Biochemist: A methionine sits on a strand of this site in human Mucin-6 (MUC6). What does the minibinder put against it?

The target sequence is GHCSLEGGSFVTTFDARPYRFHGTCTYILLQSPQLPEDGALMAVYDKSGVSHSETSLVAVVYLSRQDKIVISQDEVVTNNGEAKWLPYKTRNITVFRQTSTHLQMATSFGLELVVQLRPIFQAYVTVGPQFRGQTRGLCGNFNGDTTDDFTTSMGIAEGTASLFVDSWRAGNCPAALERETDPCS

The starting binder is SMKRIRVYIEVEGDPEKIEEAALKIEEIAKELGVEVIVFVREEDGKTVVVIFVEGDEEKVKEFVERVREILKELGAKVEVEEEEL

Structure prediction before any mutation:
């Protein structure tokens, strides 16, 4: 299964449903019982400099009971707040530089993350077949049916991306200050 | 204390009641200066709320105590596990 985070907040789910949203928060990309130690993959979005209402990916976070691995657009990789030299290895996770412009996080539990650092910060999530039908978050439920990929954190299938995305906000959003006035409106 | 810890809190109970408490939980996190990540999962047909909280040890422990009391007053089952970083 493949999920992509590209350009100006474009997402394509594991079931190949494309959508776009505008938001300035940390969002759950992927949660699954297949991720050990209550793991979750998250994405951080912030305003881009092009339009006051436009947002883009600024970091990807893998959080579990033991680890909080952050890969940011500043090309810095941290675990639990400490910068790490690459290749960086834990029991189940290896983070390494794939190319001059790409980093890769490989895991023993079927999750792979490739992060394009340049020219645009983008992310590509790959999960093994054991994840089929067992995912939740912005990457959808991986059940082969695009009509319910917009399932909220409360289990409600929505028809619009905005309600779906809003439901997957994690509690680490910058305060209401991130809702800056759009001067074009 | 200069020590940072991360605490994992697992909450099982009525999701609507837990959601109503979320505002108080967020306010406590802001007051104490701790970082919080909250997400919901299903386990054996039951809704479970997972809270990761990280920060200064004394502040995180205070957060856990205040949040545990709120959730237990709502009838939620609360499990807590500490991890040293």
């Amino acid at each position: 299964g493949h999920c992509s985070l590209e350009g100006g907040s474009f997402v394509t789910t594991f079931d190949a449903r494309p959508y776009r949203f505008h938001g300035t928060c940390t969002y759950i990309l992927l949660q699954s019982p297949q991720l050990p130690e209550d793991g979750a993959l998250m994405a951080v979005y912030d305003k881009s400099g092009v339009s006051h209402s436009e947002t883009s990916l600024v970091a990807v976070v893998y959080l579990s009971r033991q680890d909080k691995i952050v890969i940011s657009q500043d090309e810095v990789v941290t675990n639990n707040g400490e910068a790490k030299w690459l290749p960086y290895k834990t029991r189940n996770i290896t983070v390494f530089r794939q190319t001059s412009t790409h980093l890769q996080m490989a895991t023993s539990f079927g999750l792979e993350l490739v992060v394009q650092l340049r020219p645009i910060f983008q992310a590509y999530v790959t999960v093994g077949p054991q994840f089929r039908g067992q995912t939740r978050g912005l990457c959808g439920n991986f059940n082969g049916d695009t009509t319910d990929d917009f399932t909220t954190s409360m289990g409600i299938a929505e028809g619009t991306a905005s309600l779906f995305v809003d439901s997957w906000r994690a509690g680490n959003c910058p305060a209401a200050l991130e809702r800056e006035t759009d001067p074009c409106s | 204390s200069m020590k940072r810890i991360r605490v994992y809190i697992e909450v099982e109970g009525d999701p609507e009641k837990i959601e109503e408490a979320a505002l108080k939980i967020e306010e406590i996190a802001k007051e104490l200066g701790v970082e919080v990540i909250v997400f919901v999962r299903e386990e054996d047909g039951k809704t479970v709320v997972v809270i990761f909280v990280e920060g200064d040890e004394e502040k995180v422990k205070e957060f856990v105590e205040r949040v545990r009391e709120i959730l237990k007053e709502l009838g939620a089952k609360v499990e807590v596990e500490e991890e040293e970083l």

Structural biologist: That is target M42. The binder's second strand lays I37 against it and target L63, with F39 against target I28. Around this hydrophobic patch, binder E35, R41 and E81 form salt bridges with target K68, D38 and R65, respectively. All structures and binding changes here are a model's predictions, not measurements.

Biochemist: What does V36I/I37F/F52L do to the binder?

Structural biologist: Computed binding is about unchanged, so the starting design stays. F37 keeps target M42 but trades L63 and A170 for T26 and K68. On the third strand, the smaller L52 holds target L63 and lets go of S64 and R65. Binder position 36 only grazes the target either way.

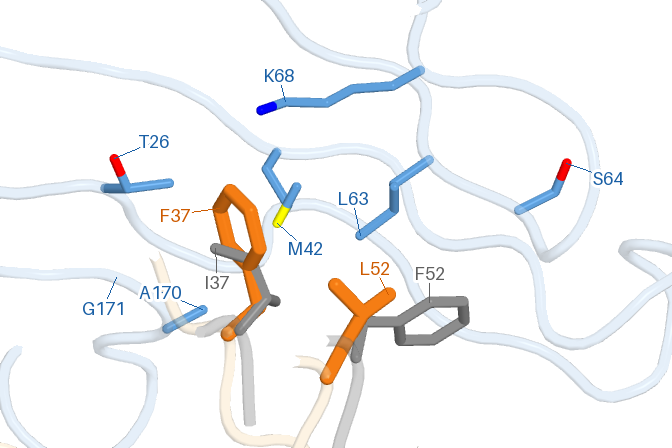
I37F/F52L near target T26, M42, L63 and K68, with old side chains gray, new ones orange and target residues blue. Only one of the repeated predictions is pictured each time, with dashes for its possible hydrogen bonds; a bond that most other predictions lack is treated as absent in the text.

Biochemist: And I37F/F52Y?

Structural biologist: It scores above the start and becomes the best design so far. F37 lies against target M42, L63 and K68. Y52 preserves the old ring's packing and adds hydrogen bonds to the target backbone at E37, D38 and R65. Either replacement could be responsible.

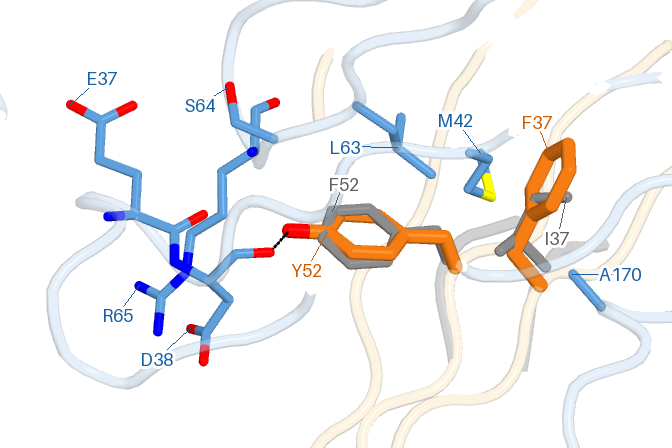
I37F/F52Y with target E37, D38, M42, L63 and R65.

Biochemist: What happens with Y52F alone?

Structural biologist: It is predicted to be tolerated, with no clear change, so Y52 stays. Removing the hydroxyl removes those hydrogen bonds, while the ring still meets target L63, S64 and R65. That suggests the bonds add little and F37 supplies most of the earlier gain.

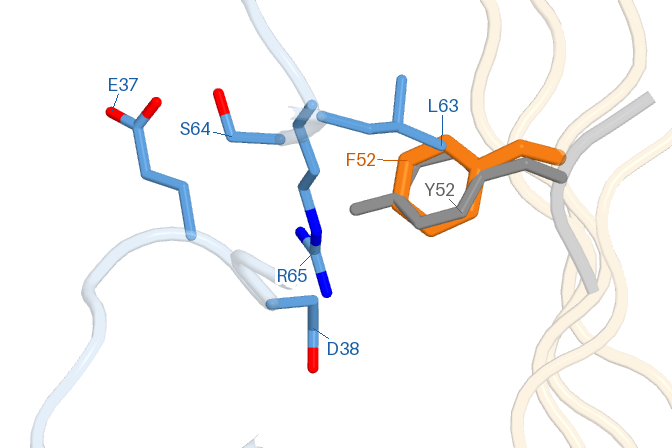
Y52F beside target E37, D38, L63, S64 and R65.

Biochemist: How about V36S/F39K?

Structural biologist: This variant scores about level and is not kept. Binder position 36 remains peripheral. K39 retains target I28 and gives up the ring's other packing, but makes a salt bridge to target D38. Charge pairing may offset the lost hydrophobic contact.

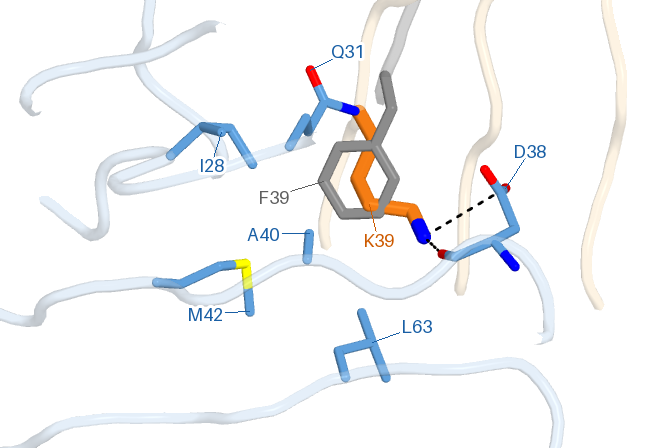
F39K among target I28, Q31, D38 and M42.

Biochemist: What comes of F39Y/Y52L?

Structural biologist: The modelled interface improves, and both replacements carry forward. Y39 keeps target I28 and M42, exchanging Q31, A40 and L63 for A170. L52 touches just target L63, while binder Y8 gains a hydrogen bond to the target's S64 backbone and binder E10 pairs with target R65. A smaller residue at 52 may let its neighbours settle, though neither replacement is isolated.

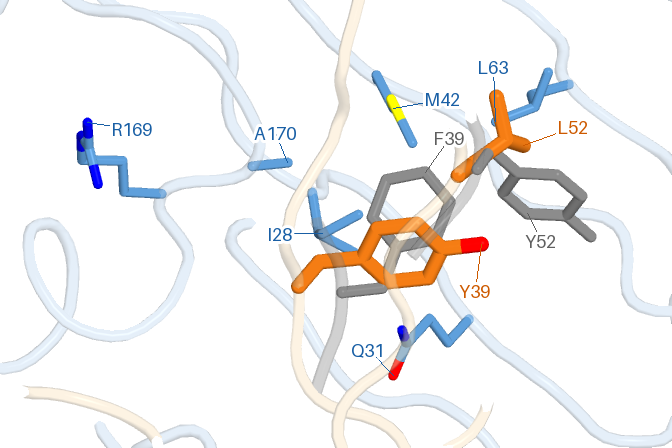
F39Y/Y52L, with the old binder laid onto the new pose, near target I28, M42, L63 and A170.

Biochemist: And R6Y/Y39F/E54T?

Structural biologist: Computed binding goes down sharply, and the variant is dropped. Beforehand, binder R6 hydrogen-bonds to target N80 and the backbone of S64 and R65, Y39 covers the hydrophobic patch, and binder E54 pairs with target K68. Losing the charged side chains could matter, but the model cannot place this variant reliably, so its contacts are unknown.

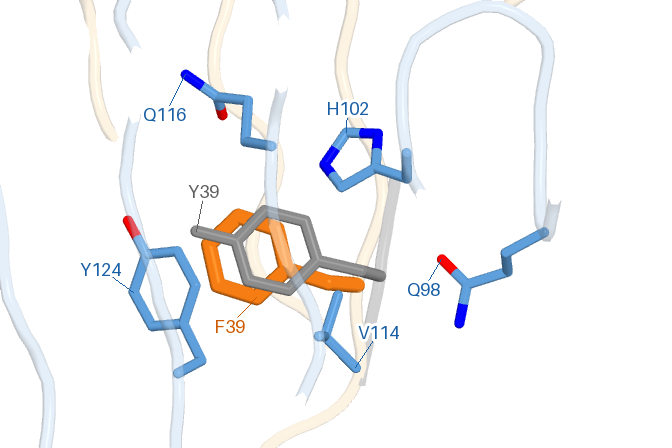
Y39F, with the old binder overlaid on the new pose, and target Q98, H102, V114, Q116 and Y124.

Biochemist: Where does L23A/V36T/Y39F land?

Structural biologist: Far below the best design so far. F39 keeps target I28 but loses M42 and A170, although T36 gains a hydrogen bond to target N172. Position 23, in the binder's first helix, has no consistent target contact before or after. Alanine there might loosen the binder's own fold, but the contacts do not settle the cause.

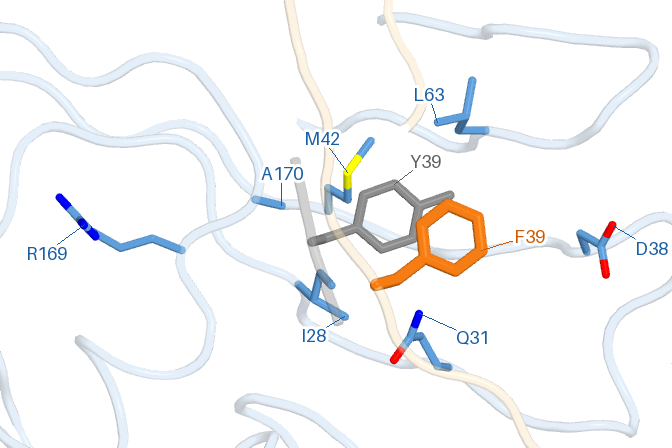
Y39F with target I28, Q31, M42 and A170.

Biochemist: What about E35D/Y39F/V48T?

Structural biologist: It is predicted to be severely damaging and is set aside. No dependable binding arrangement emerges. Aspartate may be too short to maintain binder E35's salt bridge with target K68. V48, on the binder's third strand, has no stable target contact, so threonine might act through the fold. Both explanations are conjecture.

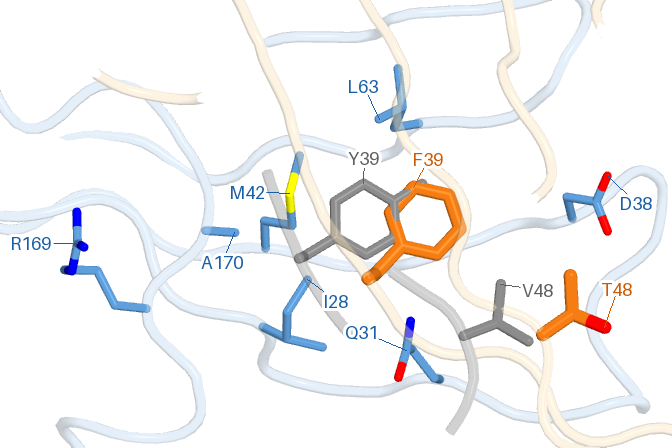
Y39F/V48T shown with target I28, M42, L63 and A170.

Biochemist: And Y39F/V40I?

Structural biologist: Computed binding holds steady, and neither replacement is adopted. F39 still meets target I28 and A170, though not M42. Like valine, I40 rests on target S153 and bonds through its backbone to target Q31. So Y39F by itself probably does not explain those steep drops.

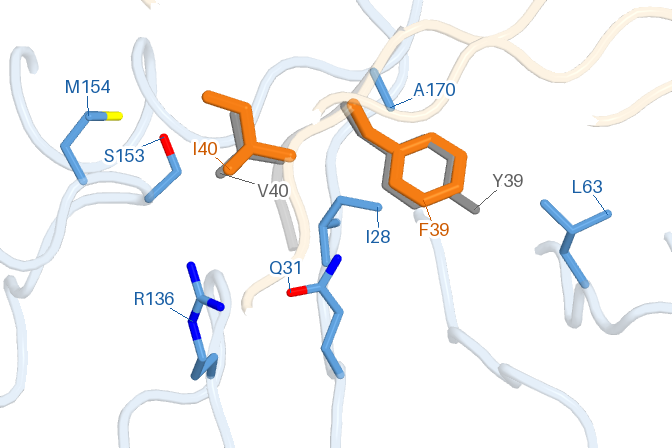
Y39F/V40I near target I28, Q31, S153 and A170.

Biochemist: What does F37L/Y39F give?

Structural biologist: It is predicted to strengthen binding and becomes the best design so far. L37 retains target T26 and M42 and adds A170, while F39 adds target L63 to the tyrosine's contacts. Between them, binder V38 gains a backbone-to-backbone hydrogen bond with target G171, and further along binder E42 pairs with target R136. The less bulky leucine plausibly lets the strand sit closer, though the replacements come together.

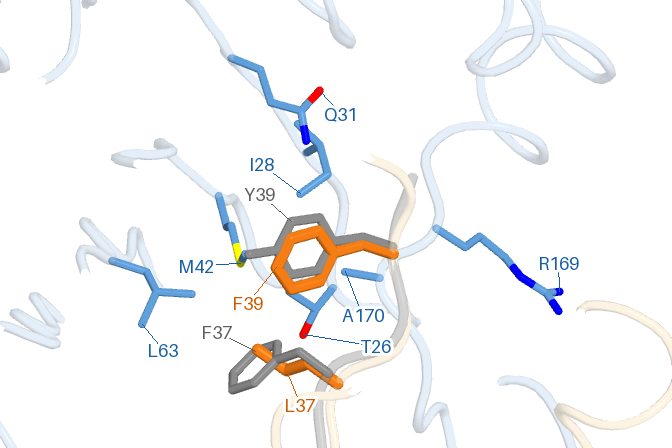
F37L/Y39F against target T26, I28, M42, L63 and A170.

Biochemist: How does L23Y/L37F fare?

Structural biologist: The modelled interface deteriorates greatly, so neither is kept. F37 exchanges target M42 for K68, and binder V38 loses its bond to target G171. Y23 merely brushes target R169, A176 and R179, where leucine has no lasting contact. Either added ring could disturb the fit.

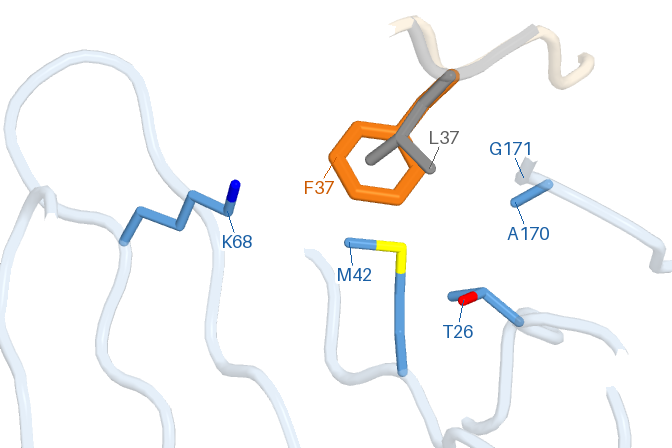
L37F beside target T26, M42, K68 and G171.

Biochemist: And E16L/E19Y/L37F?

Structural biologist: That combination is predicted to be tolerated, leaving the best design so far in place. F37 keeps leucine's partners, but the bond to target G171 disappears again. Neither original helix glutamate engages the target steadily. Now L16 skims target M154, while Y19 lies against target M154 and R169 and hydrogen-bonds to the backbone of S167 and R169. Those additions may compensate for a cost at binder position 37.

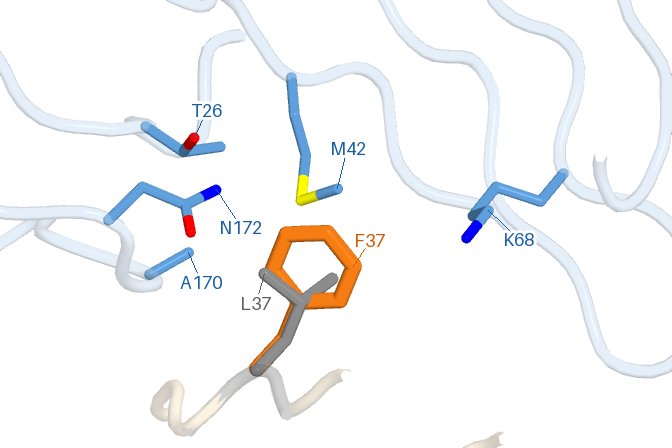
L37F with target T26, M42, A170 and N172.

Biochemist: What about L37F/V40Y?

Structural biologist: It is predicted to weaken binding substantially and is discarded. F37 holds target M42 but loses T26 and A170. Y40 adds target M154 to valine's contacts, yet the bond to target G171 and the salt bridge to target R136 both vanish. Extra bulk at both positions may keep the strand from lying flat.

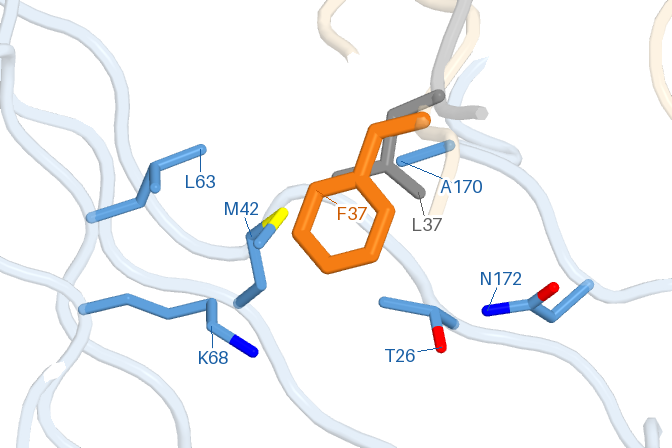
L37F near target T26, M42, L63 and A170.

Biochemist: And T47L/L85Y?

Structural biologist: It scores about the same and is not carried forward. L47 contacts target M154, as threonine does. At the binder's end, L85 hardly reaches target N80, whereas Y85 both nestles against and hydrogen-bonds to target Q66. However, the bond to target G171 goes, as do the salt bridges from binder E42 and E83, so gains and losses may cancel.

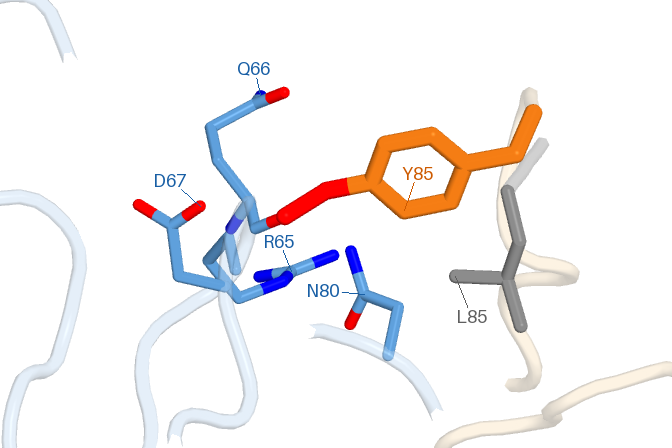
L85Y beside target R65, Q66, D67 and N80.

Biochemist: Which design is best overall?

Structural biologist: The one produced by F37L/Y39F, which scores far above the start, with moderate confidence in its modelled interface. Since position 39 returns to phenylalanine, the net change is just I37L/F52L.

Its sequence is SMKRIRVYIEVEGDPEKIEEAALKIEEIAKELGVEVLVFVREEDGKTVVVILVEGDEEKVKEFVERVREILKELGAKVEVEEEEL

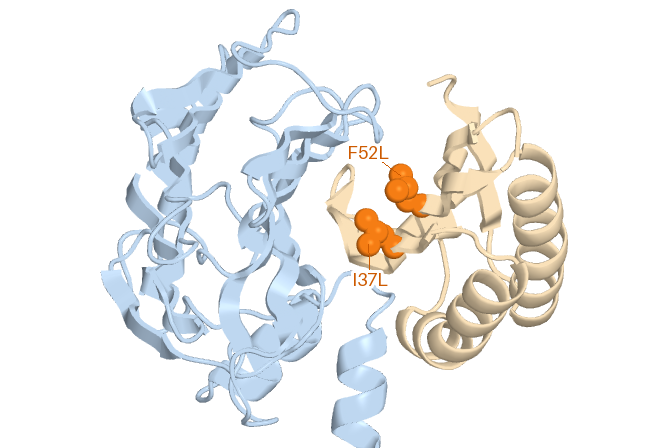
The whole final complex, with the target pale blue, the binder pale orange and side chains that differ from the start as orange spheres.

Biochemist: So what does this target want from a binder?

Structural biologist: The predictions favor a closely fitting strand with hydrophobic side chains over target T26, I28, M42, L63 and A170. That means leucine at binder 37 and phenylalanine at 39, with V38's backbone bonding to target A170 and G171. Binder position 39 also accepts tyrosine or lysine in some combinations, valine or isoleucine suits 40, and leucine suffices at 52.

Around that patch, they favor complementary charges: binder E35 and E54 for target K68, binder E10, E81 and E83 for target R65, binder R41 for target D38, and binder E42 for target R136.

They disfavor phenylalanine at binder 37 combined with tyrosine at 23 or 40. Replacements at binder R6, L23, E35, V48 and E54 call for caution, since each accompanies a large predicted loss, although none is tested alone.